Client: My target is a cytochrome c-type biogenesis protein H Ig-like domain-containing protein from Nitrospirota. What is the site like?

Target: MADKFLRRCGLLAFGVVLAVAASAQAEPAASVKPIGQSLAISGKVSIAPSLAGKGSATDTLFVFARETSGPPMPVAIMRATKKDLPFTFRLDDSNSMMPSRTLSSVAMVVIVARLSKSGQAMPQSGDLEGMSQPVKPGTDGVTIVIDRERP

Starting minibinder, 71 residues: LLEKFLKFPPERKEEAIRKYAEYLKIDEKAFKEFVEEERKKNPNISDEELLKKFDKKFDLMRAEYQDDILN

Computed backbone of the complex, before any changes:
């Protein structure tokens, strides 16, 4: 039991590591709940002056919505670069990862902005971050300031 | 990292196991939905290309979960 768990934990970095994914079984169409009108979240990402000199103009800027409770799963994601700051963003259902869990189908999210030195999705020490207050889908004028460095 | 997990106290290990089990359920659902949508767009897509596309599209989800489990 412990040996199998340890191998699974060591495989977290792969995400779909179980080669069982190669058993690509077609499950009947899930009940994706289309919403007749998609709700969006829009706003602006800026960087605190004290951090503006850090990193490179080509560093990846991740902007994503994460539910305020439950698993820390991004429900909608977009990418830009540091040189796009101040960045005006709009997240809607076209940015959603899963048809069954769209941005407009969740109750509350926080918007996270992260500047990544590596360009990789895994957050690393030295990446710069900021977060919004909790907001509902349909909220405009969300302000996010990248104001801290990951330890 | 496996090394970080091995050093957790017992209650932290149990929490990490529970979070990992939850991630696997979400990952399985995401993969099934992705395969369905992708095959509608490209019925002849190979399994290898399908897995590569899935890995790239869901890299942030995987990363956020790993960060939560380990920290």
């Amino acid at each position: 039991m412990a040996d199998k768990f340890l191998r699974r934990c060591g495989l977290l970095a792969f995400g779909v590591v179980l080669a069982v994914a190669a058993s690509a079984q077609a499950e009947p169409a899930a009940s994706v709940k289309p919403i007749g009108q998609s709700l969006a979240i829009s706003g602006k990402v800026s960087i605190a002056p004290s951090l503006a000199g850090k990193g490179s103009a080509t560093d990846t800027l991740f902007v994503f919505a994460r539910e305020t409770s439950g698993p820390p799963m991004p429900v909608a994601i977009m990418r830009a670069t540091k040189k796009d700051l101040p960045f005006t963003f709009r997240l809607d259902d076209s940015n959603s990862m899963m048809p069954s869990r769209t941005l407009s189908s969740v109750a509350m999210v926080v918007i996270v902005a992260r500047l990544s030195k590596s360009g990789q999705a895994m957050p690393q020490s030295g990446d710069l971050e900021g977060m919004s207050q909790p907001v509902k889908p349909g909220t405009d004028g969300v302000t996010i300031v990248i104001d801290r460095e990951r330890p | 990292l496996l090394e970080k997990f091995l050093k957790f106290p017992p209650e932290r290990k149990e929490e990490a196991i529970r979070k990992y089990a939850e991630y696997l359920k979400i990952d399985e659902k995401a993969f099934k939905e992705f395969v369905e949508e992708e095959r509608k767009k490209n019925p002849n897509i190979s399994d290898e290309e399908l897995l590569k596309k899935f890995d790239k599209k869901f890299d942030l989800m995987r990363a956020e979960y790993q960060d939560d489990i380990l920290n």

Consultant: The site combines target loops rich in proline and methionine, around Pro71, Met98 and Met122, with strands bearing Phe64, Ile77 and several arginines. The binder meets it with its second and third helices. All structures and outcomes here are computed predictions, not measurements. Each mutant is built on and compared with the incumbent, the best design so far.

Client: What does E64K do?

Consultant: Predicted affinity is far lower. Binder Glu64, in the third helix, lies against target Phe64 and Pro74 and forms a salt bridge with Arg114. With lysine, no reliable binding pose emerges, plausibly because attraction to that arginine becomes repulsion.

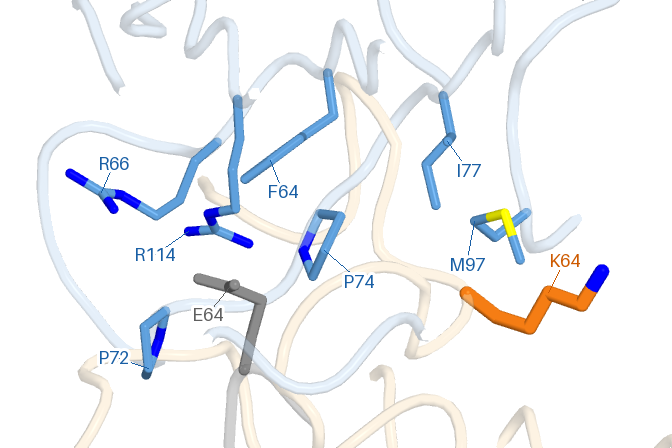
E64K overlaid on the earlier pose near target Phe64, Pro74 and Arg114, with the old side chain gray, the new one orange and target residues blue. Only one of the repeated predictions is pictured each time, with dashes for its possible hydrogen bonds; a bond that most other predictions lack is treated as absent in the text.

Client: And R62Y?

Consultant: This mutant underperforms badly in silico. Arg62, in the binder's third helix, only grazes target Leu12, yet tyrosine leaves the binder without a convincing placement. So slight a contact doesn't explain the loss.

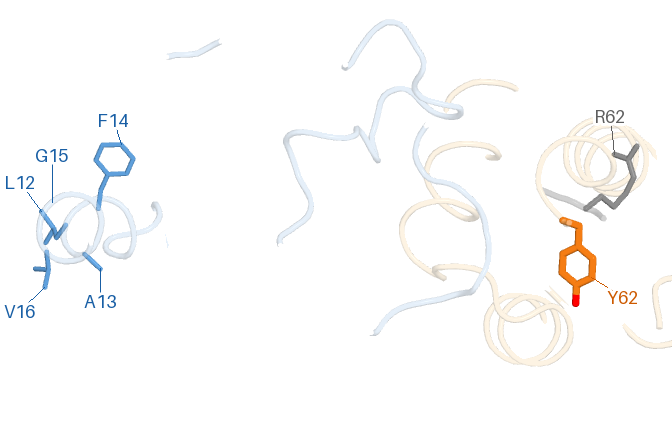
R62Y beside target Leu12, Phe14 and Val16.

Client: How about L1M/K29Q/L51R?

Consultant: It outperforms the start in silico and becomes the incumbent. In the binder's second helix, Gln29 rests on target Met98 as lysine did. Neither the terminal position 1 nor position 51, in the third helix, holds a steady contact before or after. The pose shifts, but no single swap can take the credit. All three carry forward.

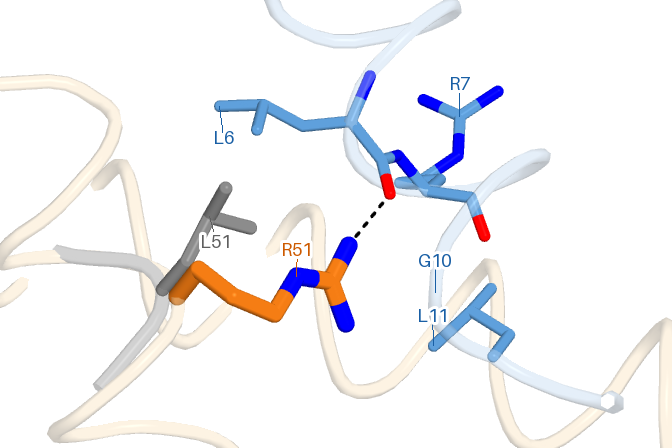
L51R near target Leu6, Arg7 and Leu11, with the old binder overlaid on the new pose.

Client: What happens with K32E/E33V/E64I?

Consultant: By the model, it is far less likely to bind, and its placement is uncertain. Binder Lys32 has no steady partner, but Glu33 hydrogen-bonds to target Ser100, and binder Glu64 pairs with target Arg66 and Arg114. Valine and isoleucine can supply neither interaction, which may account for the loss.

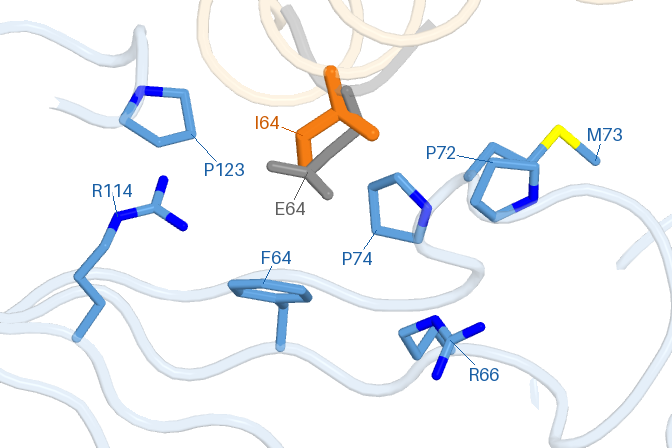
E64I among target Phe64, Arg66, Pro74 and Arg114.

Client: What about Y65F?

Consultant: Predicted affinity is much higher, making this the incumbent. Binder Tyr65, in the third helix, touches target Met73, whereas phenylalanine covers Pro71 and Pro72 as well. The pose shifts, and binder Met61 replaces Ile26 against target Met73. Removing the hydroxyl probably lets the ring settle on this nonpolar loop without burying a polar group.

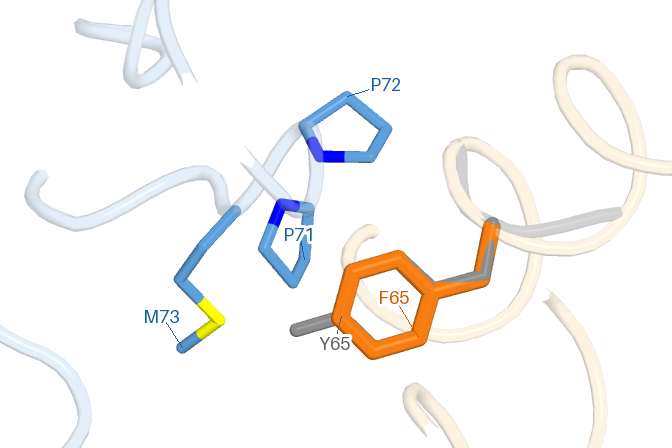
Y65F beside target Pro71, Pro72 and Met73, with the old binder overlaid on the new pose.

Client: And E33F/L60V/F65S?

Consultant: It falls far below the incumbent in silico, with no dependable pose. The swaps remove binder Glu33's hydrogen bonds to target Ser100 and take the ring off the Pro71 loop. They also shorten binder Leu60, which nestles against target Phe64, Pro74, Ile77 and Ala121. Any of these could matter.

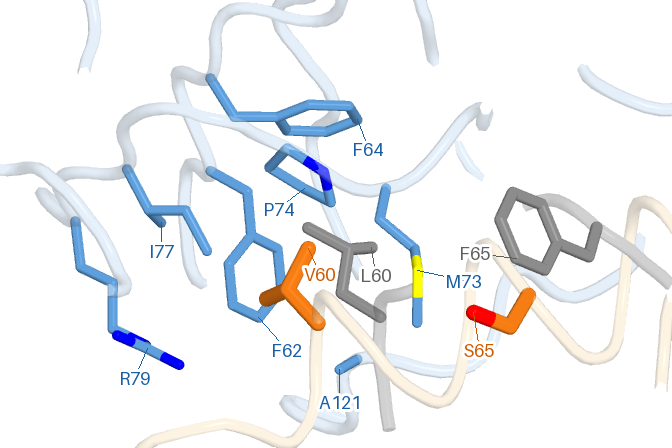
L60V and F65S near target Phe64, Met73, Pro74 and Ile77.

Client: How does R62E fare?

Consultant: Binding is much less likely, by the model. In the incumbent, binder Arg62 leans on target Phe14; with glutamate, the complex is unresolved. A shorter, negative side chain may suit that aromatic neighbor poorly, and it adds charge to an already acidic stretch of helix.

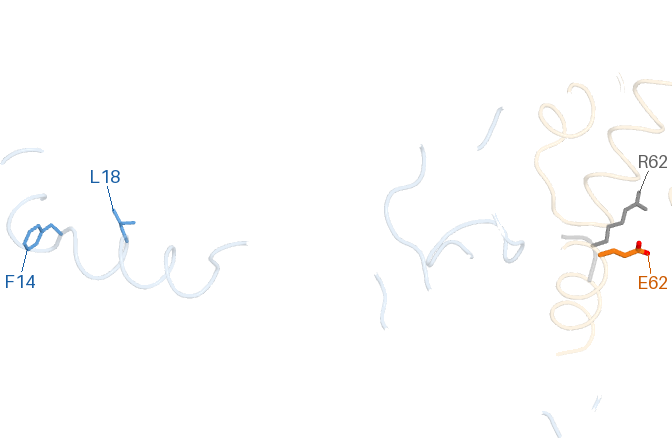
R62E near target Phe14 and Leu18.

Client: What comes of D27E/F58I/L60Q?

Consultant: Predicted affinity drops sharply, and no trustworthy pose remains. Binder Asp27 ordinarily touches target Phe14, while binder Phe58 lies across target Met97 and Met98. Losing that ring could hurt, as could putting polar glutamine into the greasy patch that binder Leu60 fills.

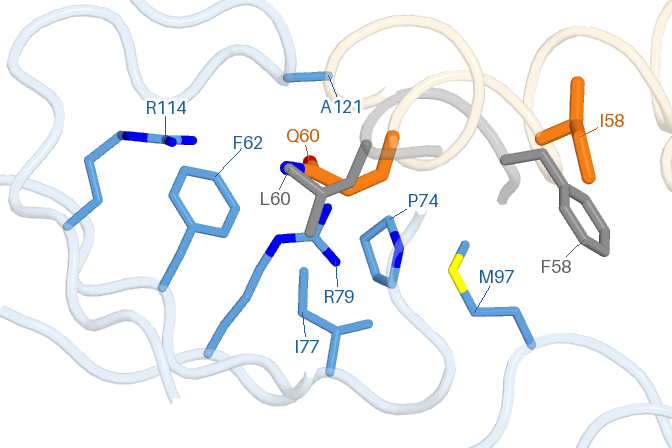
L60Q and F58I near target Pro74, Ile77, Met97 and Ala121.

Client: And A16F/A30W/K57V?

Consultant: The mutant strongly underperforms in silico and finds no clear seat. Binder Ala16 lacks a steady contact and Lys57 just brushes target Met97, but binder Ala30 sits against target Met98. Tryptophan may be too bulky there, though the other swaps could disturb the binder's fold.

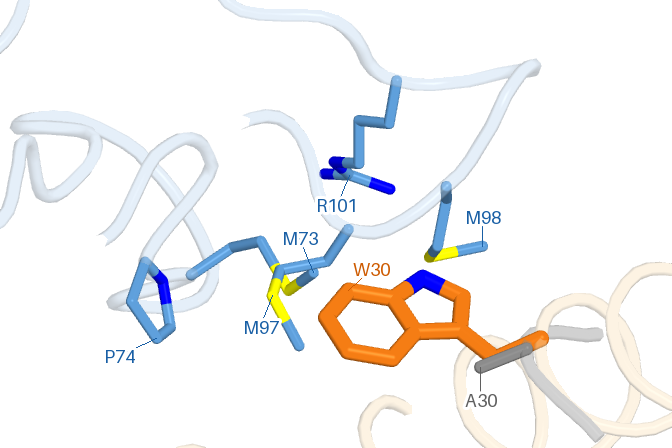
A30W overlaid on the earlier pose, near target Met73, Met97 and Met98.

Client: What does E28Y change?

Consultant: Predicted affinity is lower. Neither side chain at this second-helix position steadily touches the target. The pose shifts: binder Tyr23 trades target Pro71 and Pro72 for Met73, binder Ile26 gains target Met73 and Met98, and binder Met61 loses target Pro74. The cost seems indirect.

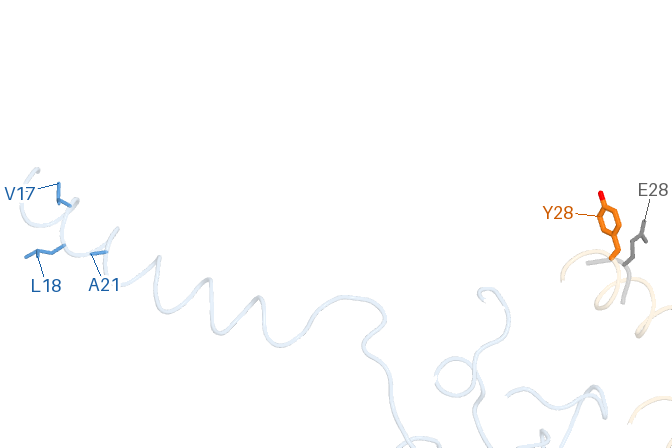
E28Y near target Val17, Leu18 and Ala21.

Client: And E22L?

Consultant: It performs about equally in silico, so the incumbent stays. Glutamate and leucine both touch target Pro71 from the second helix, despite a shift in pose. That contact apparently doesn't need the charge.

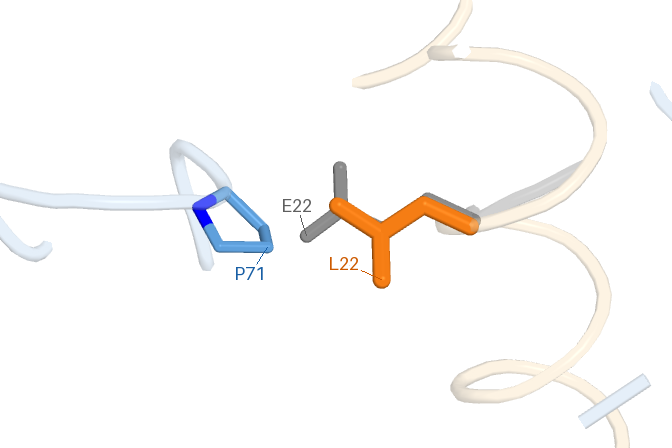
E22L beside target Pro71.

Client: How about I17F?

Consultant: Predicted affinity is essentially unchanged, and the swap isn't kept. The pose moves, but either residue at this second-helix position meets target Phe5, so an aromatic pairing seems to add little.

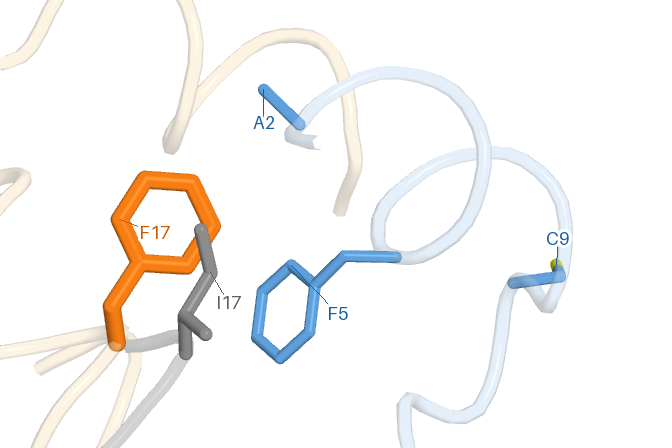
I17F near target Ala2, Phe5 and Cys9.

Client: What about F65W?

Consultant: It underperforms the incumbent in silico. Tryptophan keeps target Pro72 and Met73 but loses Pro71 as the pose shifts. Like tyrosine, it is larger than phenylalanine and carries a polar group, so it may fit this loop less neatly.

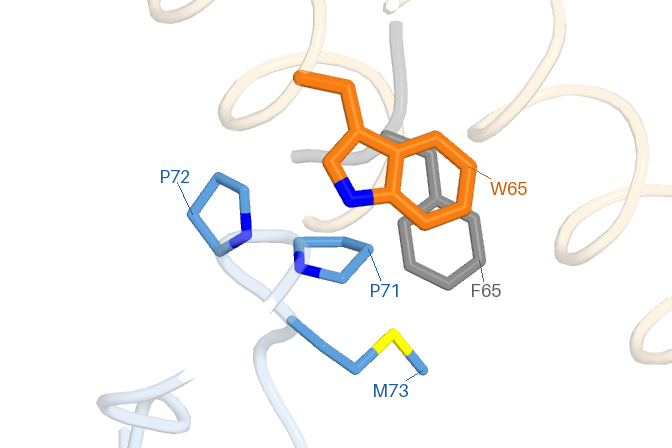
F65W beside target Pro71, Pro72 and Met73.

Client: And D27I?

Consultant: By the model, it is about as likely to bind, so binder Asp27 stays. Both side chains reach target Phe14 from the second helix. Binder Ile26 gains target Met73, while binder Leu60 and Phe65 lose target Pro74 and Pro71, respectively. Those changes may roughly cancel.

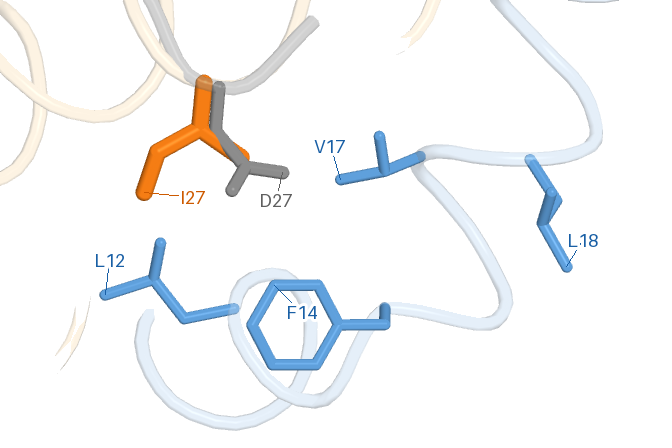
D27I near target Phe14, Val17 and Leu18.

Client: How does D59L/R62W/A63F do?

Consultant: Its predicted affinity is far lower, with no credible pose. Leucine cannot keep binder Asp59's salt bridge to target Arg79. Large rings also replace binder Arg62, beside target Phe14, and binder Ala63, against target Ala121 and Met122. Lost charge pairing and crowding are both plausible causes.

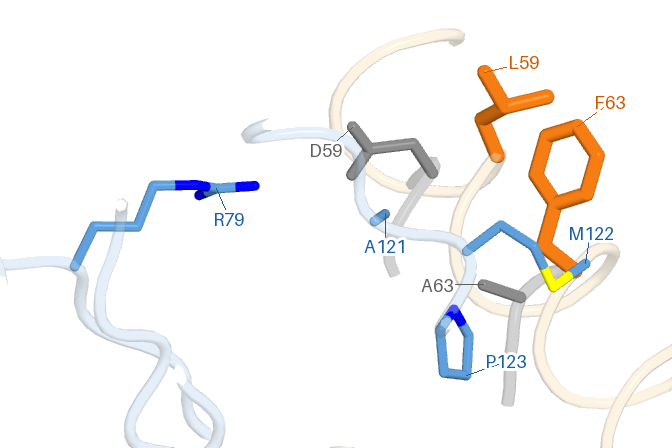
A63F and D59L overlaid on the earlier pose, near target Arg79, Ala121 and Met122.

Client: And R39E/R51L/N71D?

Consultant: The model makes it much less likely to bind and cannot place it reliably. Binder Arg39 has no steady partner, Arg51 touches target Leu18, and binder Asn71 skims target Arg150. These contacts explain little, although each swap makes the binder more negative.

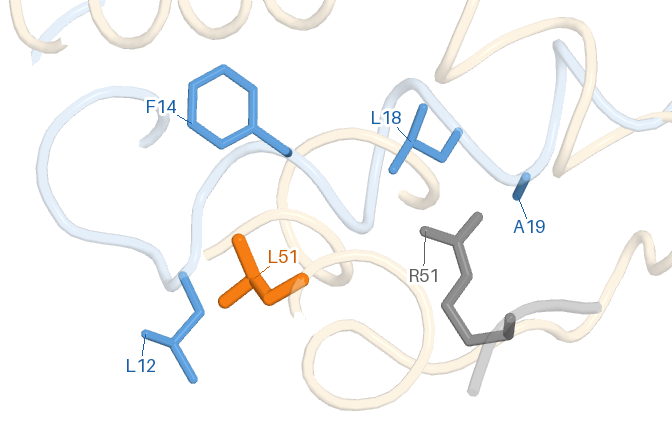
R51L overlaid on the earlier pose, near target Phe14 and Leu18.

Client: What does R62K do?

Consultant: It roughly ties in silico and isn't adopted. The pose shifts, and lysine gives up arginine's contact with target Phe14. Given the tyrosine and glutamate results, a flexible, positive side chain seems to matter more here than that contact.

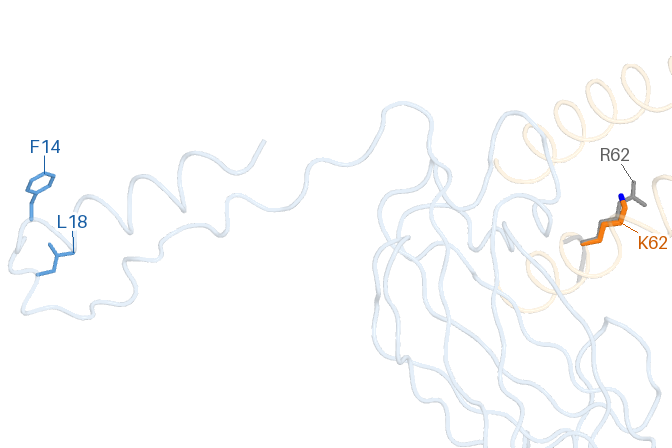
R62K near target Phe14 and Leu18.

Client: How about I26M/D59N/F65L?

Consultant: Predicted affinity is much lower. Binder Met26 adds target Met73 to its Pro71 contact, but binder Asn59 loses the salt bridge to target Arg79, and binder Leu65 reaches only target Pro72. Binder Glu22, Tyr23 and Gln29 also lose contacts. The missing bridge and thinner loop coverage may both contribute.

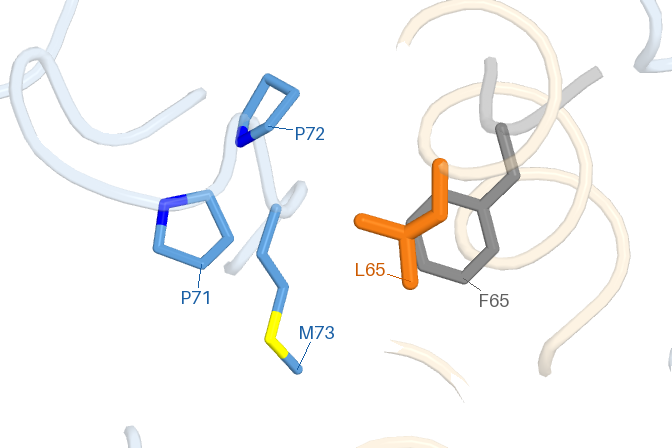
F65L beside target Pro71, Pro72 and Met73.

Client: And F5L/R62K/D68R?

Consultant: This mutant is less likely to bind, by the model. Binder positions 5 and 62 let go of target Leu6 and Phe14. Binder Arg68 still touches target Pro72 but brings positive charge close to Arg66. The pose shifts, and binder Glu33 loses its hydrogen bond to the backbone of target Ser100. Since R62K alone is neutral, the repulsion or the lost first-helix contact is the likelier cause.

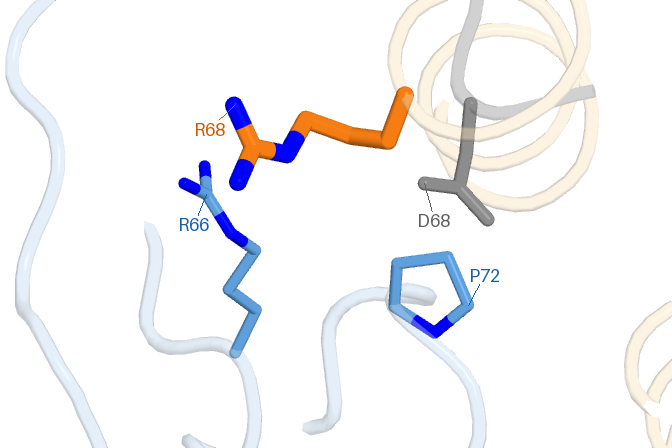
D68R beside target Arg66 and Pro72.

Client: Which design is best overall?

Consultant: The one carrying L1M/K29Q/L51R/Y65F. Its predicted affinity is far higher than the starting design's, and its interface is modelled with confidence.

Final sequence: MLEKFLKFPPERKEEAIRKYAEYLKIDEQAFKEFVEEERKKNPNISDEELRKKFDKKFDLMRAEFQDDILN

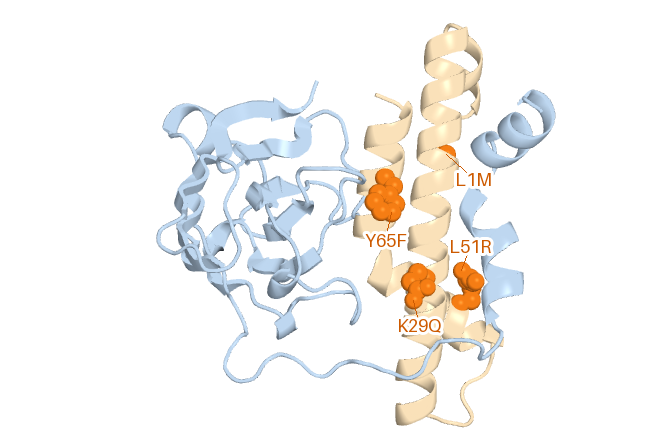
The whole final complex, target pale blue and binder pale orange, with side chains that differ from the start as orange spheres.

Client: So what does this target want from a binder?

Consultant: The predictions favor a third helix that combines nonpolar packing with well-placed acids. The clearest preference is phenylalanine at binder position 65, covering target Pro71, Pro72 and Met73. Single swaps also support Glu64, facing target Arg66 and Arg114, and arginine or lysine at binder position 62.

Other preferences rest on contacts and combined swaps, so they are less certain. Binder Phe58, Leu60 and Met61 supply hydrophobic packing, while Ala30 and Ala63 stay small against the target's loops. Binder Asp59 and Asp67 pair with target Arg79 and Arg150, and binder Glu33 hydrogen-bonds to target Ser100.

Binder positions 17, 22 and 27 tolerate the hydrophobic swaps tried, without gain. The predictions argue against lysine at 64, tyrosine or glutamate at 62, tyrosine at 28, and tyrosine or tryptophan at 65. More tentatively, they disfavor positive charge at 68 and smaller or polar replacements for the central hydrophobic residues.